Substitutions in a minibinder against a DUF6285 domain-containing protein

The target is a DUF6285 domain-containing protein from Gammaproteobacteria.

Target sequence: MSQNSEQTTASDVTSSELLEAVKGFLMDSALPALSGRDQFNARVAANVLGIIDREQQVGPELAALDAAAAQQWLPGDSGSGTALQQLSRALAAREIDADTDFFEYLKQRQLLVAAINNPRYASRKVAEERWRSES

Starting binder sequence: MKFLLIIQFRLFIVDLMDEADSDGDYFDDNKYYLANYVFLQPSGRNDEKFRKIQKKVLKKKYDVDDDDADEIIDEFEDAIEEYYEEN

Modelled complex:
Amino acid sequence: MSQNSEQTTASDVTSSELLEAVKGFLMDSALPALSGRDQFNARVAANVLGIIDREQQVGPELAALDAAAAQQWLPGDSGSGTALQQLSRALAAREIDADTDFFEYLKQRQLLVAAINNPRYASRKVAEERWRSES
Amino acid sequence: MKFLLIIQFRLFIVDLMDEADSDGDYFDDNKYYLANYVFLQPSGRNDEKFRKIQKKVLKKKYDVDDDDADEIIDEFEDAIEEYYEEN
């Protein structure tokens, strides 16, 4: 009985497991055997795999946050596309009143984005603590 | 690689928002530029007040001099413009 399967290319292996296998090869086997530009590129590739994995895990929460923001700040039908695309167009058209509540949404959004891009980013932890005390 | 620059920029936005939050006058003057940045939209490349705050953060958090800070901001804006045009 599979306990941890979202979307797989085979019934017994998850996307996260596939990404970790490739990342593991790059970190444990390829990097020690490479030098110069090839070694740098292998590190970048491993980092990209980590980002993809975290985006798959965090992405639903980020999408839900954007959907809630669209309901709160956009008038009725705001056209086609994702909530993010709709918010982006409305902001570019100056149709959003970017008040303090909207900025709180932007802060929460950027904490999630930072969690995807670099979960160990020191400034994210400091900002999260400060922003929590203000609300 | 432009991909890495966009990742660095997204982390930089956290630092900018933290600075804006600590200075209420800055937030009111620059909130739309910050919101544009969150959505990876081109912002006020030539707005002197917004650029001054960006440089303050870069010098404070990343220990770069004034000329390097200007170059980094321009590189960020170039990368955002290319991303925006492709999407």

All structures and binding effects described here come from computation, not from measurement.

The first design makes the substitution N36→I in the binder's second helix and is predicted to stabilize the complex. N36 only grazes the target's L91, whereas isoleucine packs against it, plausibly because a branched hydrocarbon suits a leucine neighbor better than an amide does. The gain comes even though binder K31 and Y32 lose hydrogen bonds to the target backbone. This design becomes the parent, the basis for further substitutions.

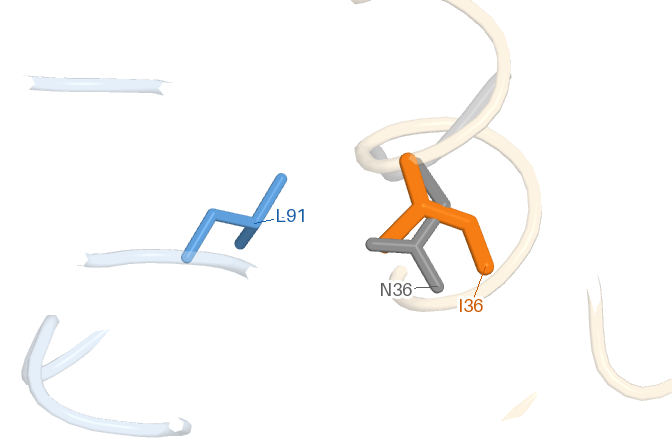
N36→I beside target L91, with the old side chain in gray, the new one in orange and target residues in blue. These views use one predicted model apiece and draw its polar contacts as dashes; a bond that most other predictions lack is treated as absent in the text.

Combining D18→E in the first helix with Y26→R and F39→N in the second leaves predicted stability about the same. Glutamate keeps the salt bridge to target R130 but drops the hydrogen bond to W131, and position 26 gives up only a marginal contact with target T100. N39 loses the phenylalanine's packing on target L84, L87, S88, L91 and L106. The contacts do not explain why this costs so little. The parent is kept.

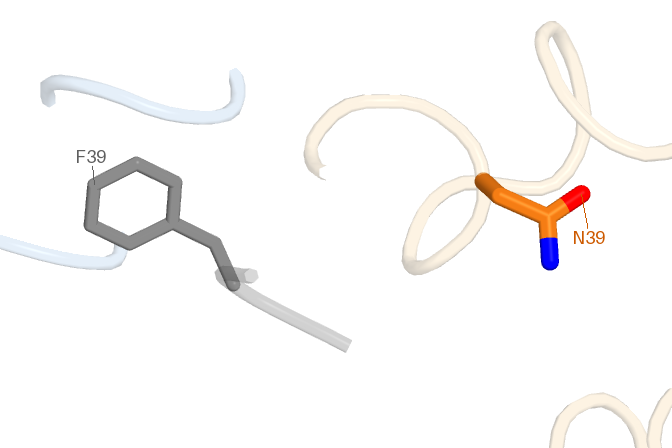
F39→N, with the old binder laid onto the new pose and no target residue close enough to draw.

With K31→D in the second helix and Y62→A in the third, the prediction shows no appreciable change. Position 31 packs on target F103 with either charge, while alanine removes the tyrosine's hydrogen bond to target Y121. Neither feature appears essential, and neither substitution is carried forward.

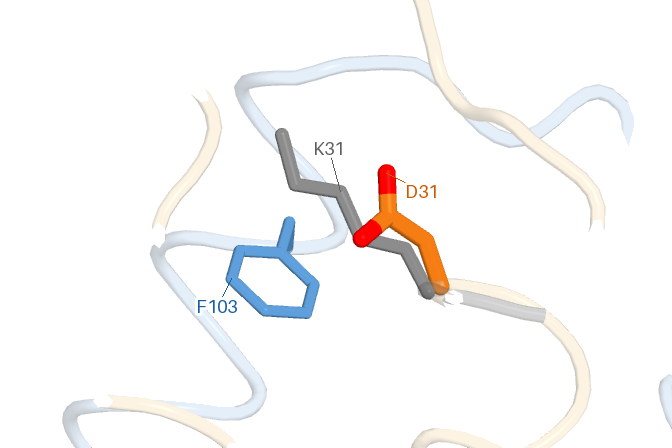
K31→D next to target F103.

The first-helix pair M17→P and D18→E is predicted to destabilize the complex greatly, and the binder can no longer be placed reliably. In the parent, M17 lies against target F103, L106, K107, Q110 and W131. Proline is the likelier cause, since it cannot reach as far and lacks the backbone NH that a helix needs, and since D18→E has already appeared in a neutral design.

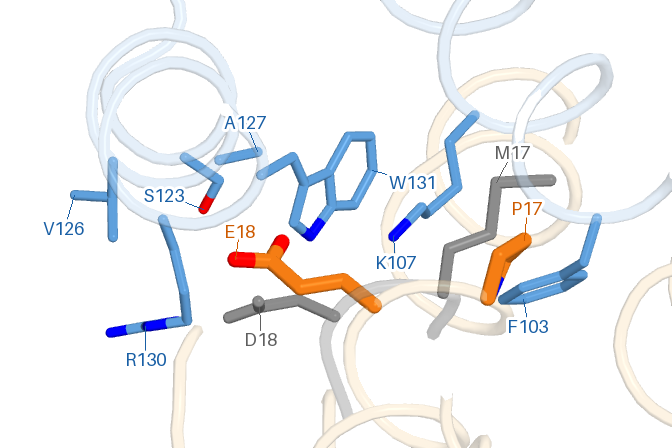
M17→P and D18→E laid onto the parent's pose, near target F103, K107, R130 and W131.

L11→V, also in the first helix, destabilizes the modelled complex. Leucine reaches target A114, N117, N118 and Y121, but the shorter valine retains only Y121. Hydrophobic character alone seems insufficient without the length to span this surface.

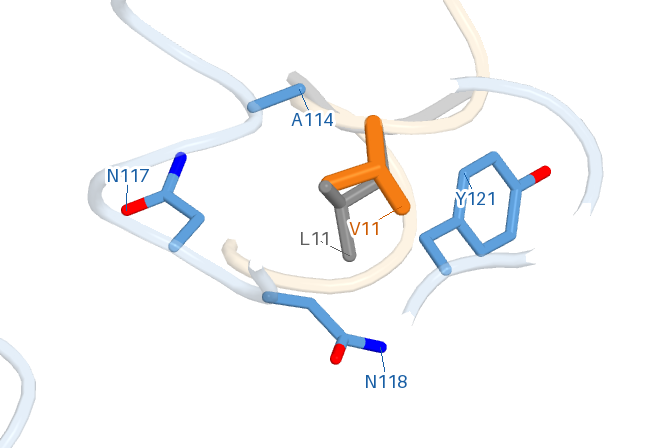
L11→V among target A114, N117, N118 and Y121.

Made by itself, F39→N is predicted to destabilize the complex. Asparagine holds on to target L84 but leaves L87, S88, L91 and L106, as might be expected when a small polar group replaces a ring in a leucine-rich patch. The earlier neutral combination therefore did not show that F39 is dispensable.

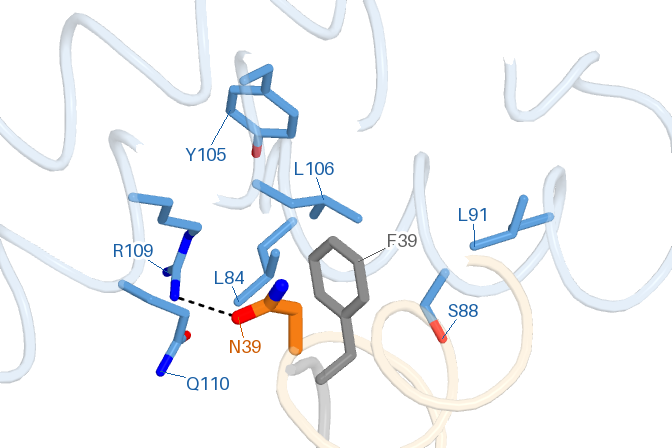
F39→N facing target L84, S88, L91 and L106.

The next design pairs M17→L in the first helix with V38→A in the second, and the complex is predicted to be more stable. Leucine preserves the methionine's contacts with target F103, L106, K107, Q110 and W131, using a less flexible side chain. Alanine trades the valine's packing on target L106 and Q110 for a backbone hydrogen bond to R109, and neighboring binder F39 now also packs on target Y105. A smaller residue may let the helix settle closer, though the two effects cannot be separated. Both substitutions enter the parent.

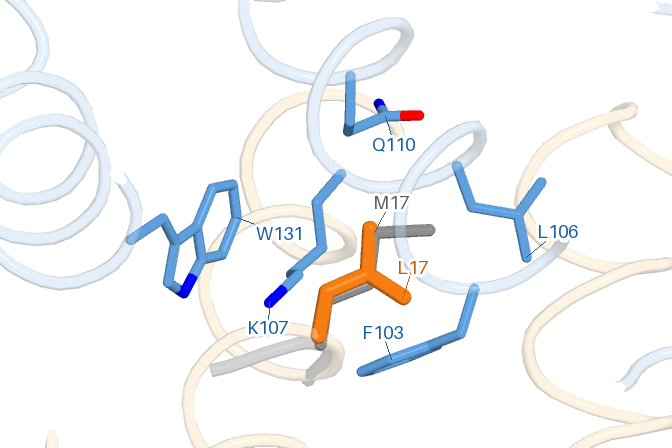
M17→L against target F103, L106, K107, Q110 and W131.

Q8→M in the first helix lowers the predicted stability of the complex. Neither side chain makes a lasting contact with the target, so the contacts offer no explanation. The parent retains glutamine.

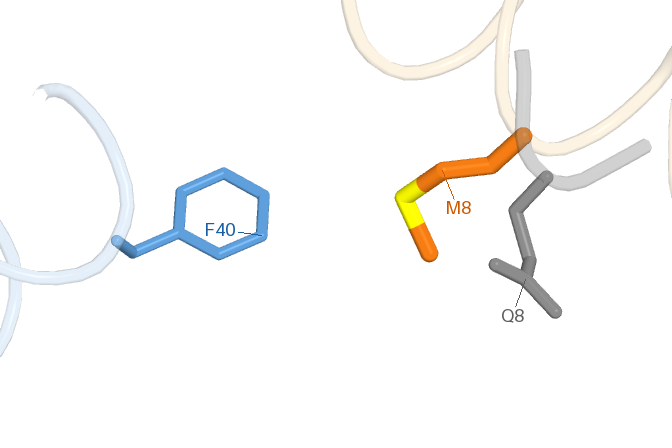
Q8→M in the vicinity of target F40.

A design carrying F39→L, Q41→V and K61→Q is predicted to destabilize the complex severely. Leucine keeps part of the ring's patch but loses target S88 and L91. In the loop after the second helix, valine can touch target S88 but cannot replace the glutamine's hydrogen bonds to its side chain and backbone. Position 61, in the third helix, only brushes target S123 before and after. This design alone cannot apportion the loss.

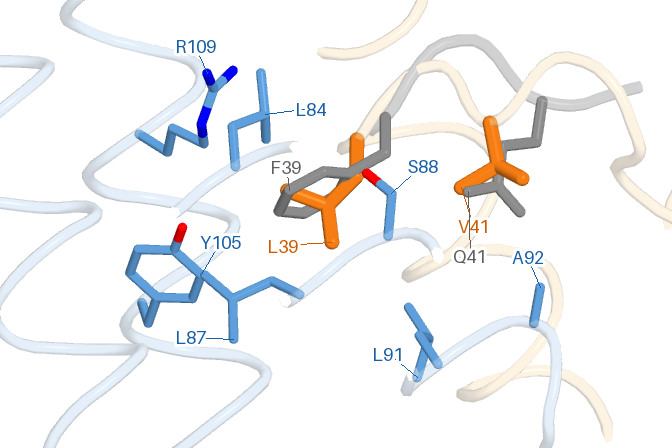
F39→L and Q41→V near target L84, L87, S88, L91 and A92.

Putting I13→M in the first helix together with F39→L destabilizes the predicted complex. Methionine packs on target Q110 just as isoleucine does. L39 picks up target F102 but loses L87, S88 and L91, and binder Q41 loses a hydrogen bond to S88. These changes suggest that leucine covers the patch less well than the broad aromatic ring.

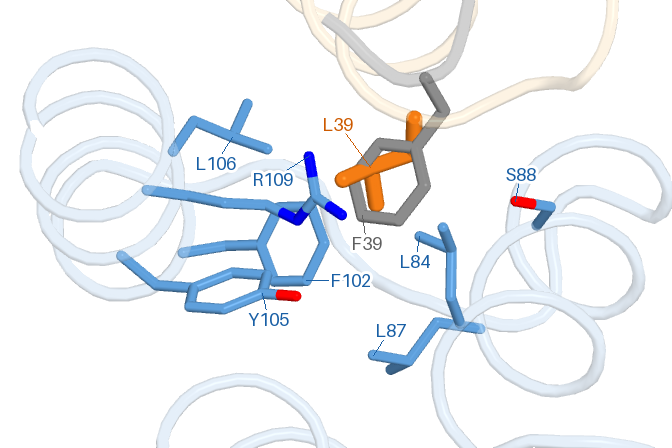
F39→L among target L84, L87, F102, Y105, L106 and R109.

K61→Q on its own is predicted to destabilize the complex sharply, leaving no dependable binding pose. The lysine's faint contact with target S123 does not account for so large an effect. Its positive charge might matter in this acidic binder, but that is conjecture. The result also means that the earlier loss with F39→L and Q41→V could have come largely from K61→Q.

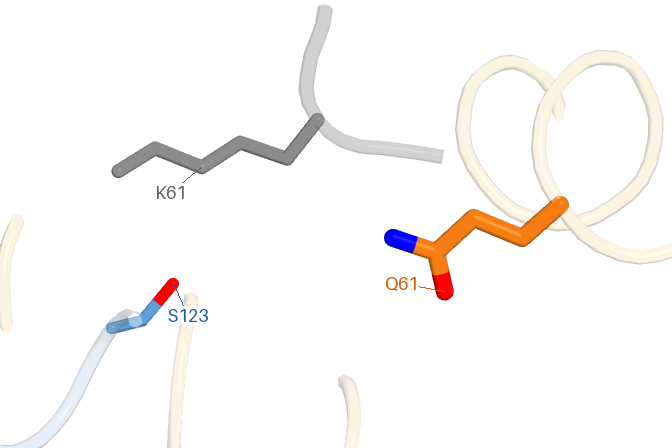
K61→Q laid onto the parent's pose, near target S123.

I13→M, this time with R51→Y and L58→A in the third helix, is predicted to stabilize the complex. M13 again packs on target Q110, and binder positions 51 and 58 make no sustained target contact before or after. Elsewhere, binder K61 comes to rest on target Y121 and binder V14 on S123, while binder Y62 loses its hydrogen bond to Y121. A small repositioning of the third helix could be responsible, but no single substitution can take the credit. All three are carried into the parent.

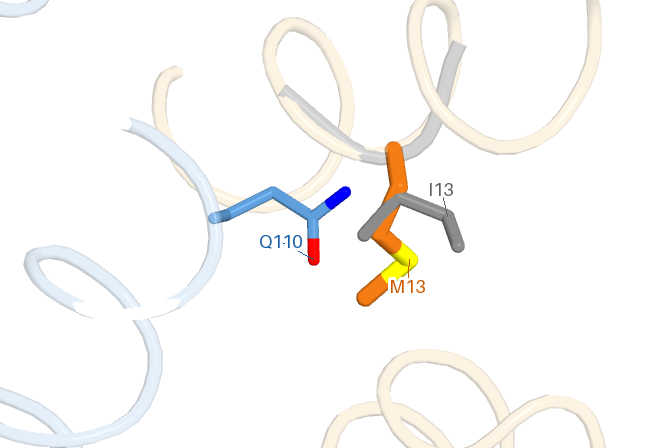
I13→M beside target Q110.

For Y32→E in the second helix, the prediction is a large destabilization. Tyrosine packs against target R94, and glutamate forms a salt bridge with it instead. The charges match, but an exposed ion pair must compete with water and is probably a poor exchange for a ring lying along the arginine.

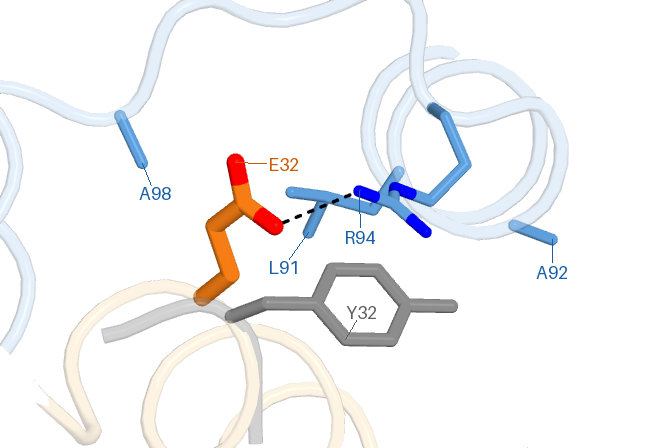
Y32→E near target L91, A92, R94 and A98.

When D18→L accompanies Y32→E, the complex is again predicted to be far less stable than with the parent. L18 packs on target S123, V126, A127, R130 and W131, but sacrifices the aspartate's salt bridge to R130 and hydrogen bond to W131. E32 pairs with target R94 as before. Since Y32→E is so costly alone, this shows only that the wider packing at position 18 does not rescue it.

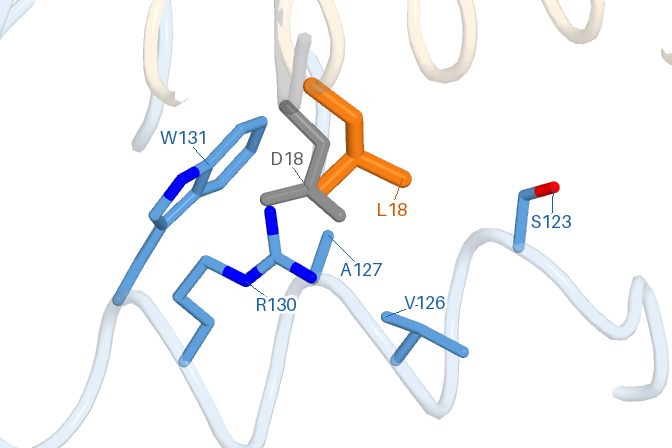
D18→L among target S123, V126, A127, R130 and W131.

The combination of D18→L, Y26→K and F39→L strongly destabilizes the modelled complex. L18 once more exchanges polar bonds for packing, and position 26 stays clear of the target. L39 loses target L91, Y105 and L106, and binder Q41 loses its hydrogen bond to the backbone of target S88. New contacts from binder F27 to target A98, D99 and F102 evidently do not compensate for the changes at positions 18 and 39.

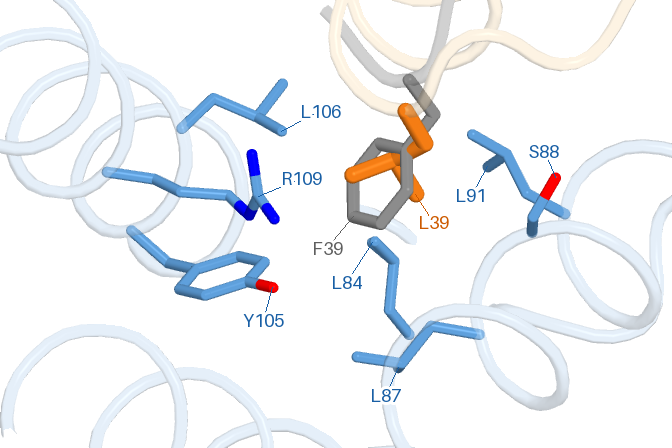
F39→L facing target L84, L87, S88, L91 and R109.

F39→M is predicted to destabilize the complex substantially. Methionine reaches target L84, S88 and Y105 but not L87, L91, L106 or R109. As a lone substitution, it gives good evidence that a slender, flexible hydrophobic chain cannot stand in for the ring here.

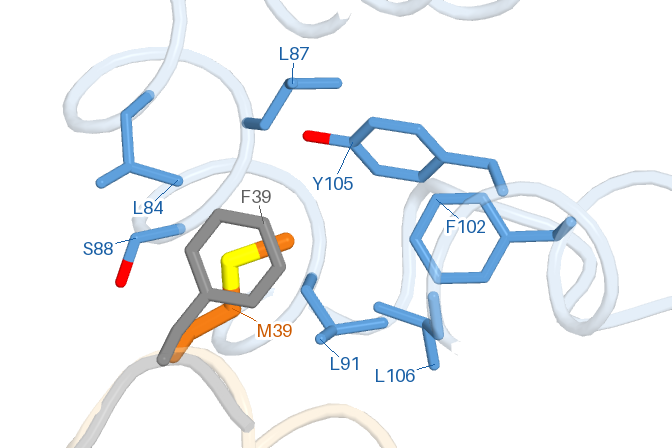
F39→M within the target patch of L84, L87, S88, L91, Y105 and L106.

Introducing F3→E in the first helix with A38→R and F39→Y in the second brings a large predicted destabilization, and no credible pose emerges. Glutamate puts a charge where F3 packs on target V44 and V48. Arginine adds bulk and positive charge near target R109, and tyrosine brings a hydroxyl to the leucine-rich patch. Any of these could contribute, so tyrosine cannot be judged separately.

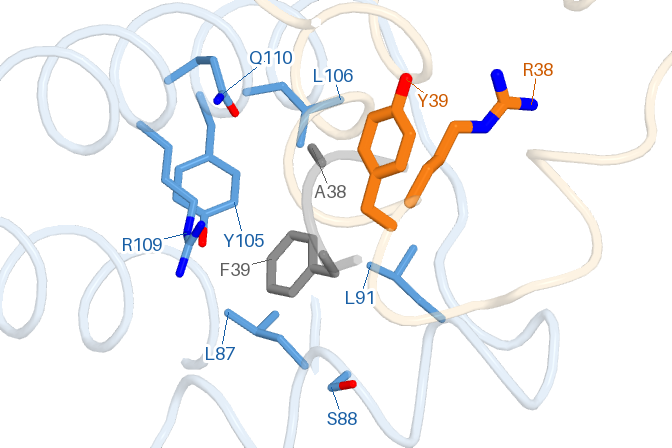
F39→Y and A38→R laid onto the parent's pose, near target L87, L91, L106, R109 and Q110.

I7→L and L17→I in the first helix, together with K61→A, are predicted to destabilize the complex markedly. L7 keeps target I51 but loses N117, and I17 gains target L106 but loses F103 and K107, suggesting that branching matters even between isomers. Alanine removes both the lysine's packing on target Y121 and the hydrogen bond it makes to S123 in this parent. The individual costs are unresolved, and the parent stands.

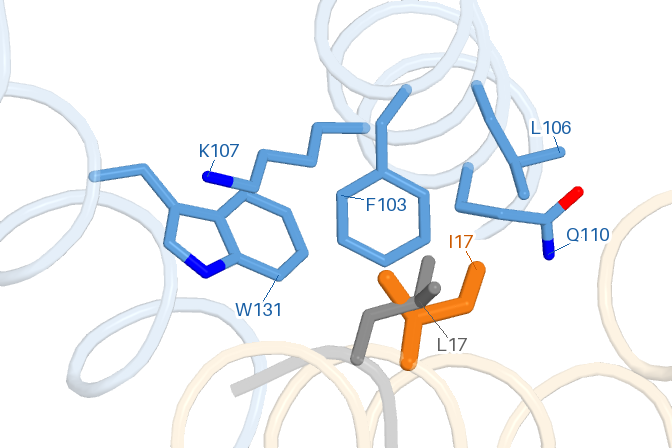
L17→I against target F103, L106, K107, Q110 and W131.

The best design overall carries I13→M, M17→L, N36→I, V38→A, R51→Y and L58→A. It is predicted to form a much more stable complex than the starting binder, with a confidently modelled interface.

Final binder sequence: MKFLLIIQFRLFMVDLLDEADSDGDYFDDNKYYLAIYAFLQPSGRNDEKFYKIQKKVAKKKYDVDDDDADEIIDEFEDAIEEYYEEN

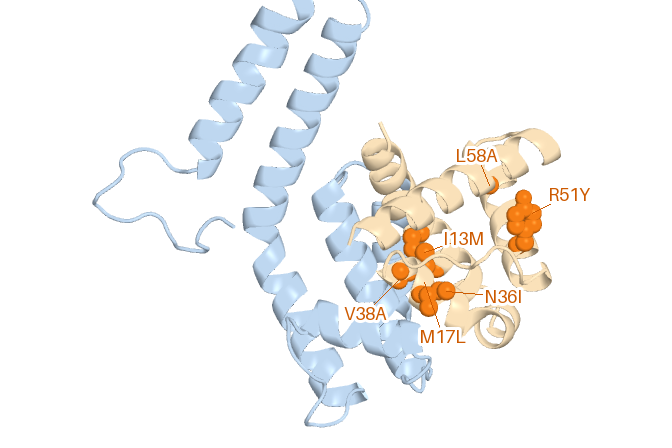
The final complex, with the target in pale blue, the binder in pale orange and side chains that differ from the start as orange spheres.

For this target, the predictions favor hydrophobic side chains of well-matched shape. The binder's second helix does best with phenylalanine at 39 on the target patch around L84, L87, L91 and L106, tyrosine at 32 against target R94, and isoleucine at 36 near target L91. Along the first helix, leucine at 11 spans target A114, N117, N118 and Y121, and leucine at 17 fits between target F103 and W131. Leucine 17 and the small alanine at 38 are supported only as a pair.

The favored design also keeps polar contacts from binder D15 to target Y121 and S123, from D18 to R130 and W131, from D21 to K107, and from Q41 to S88, although their individual worth is untested. Lysine is preferred at binder position 61, near target Y121 and S123. The predictions argue against replacing F39 with a smaller or more flexible residue, shortening L11, trading Y32 for a salt bridge, swapping K61 for glutamine and, probably, placing proline in the first helix.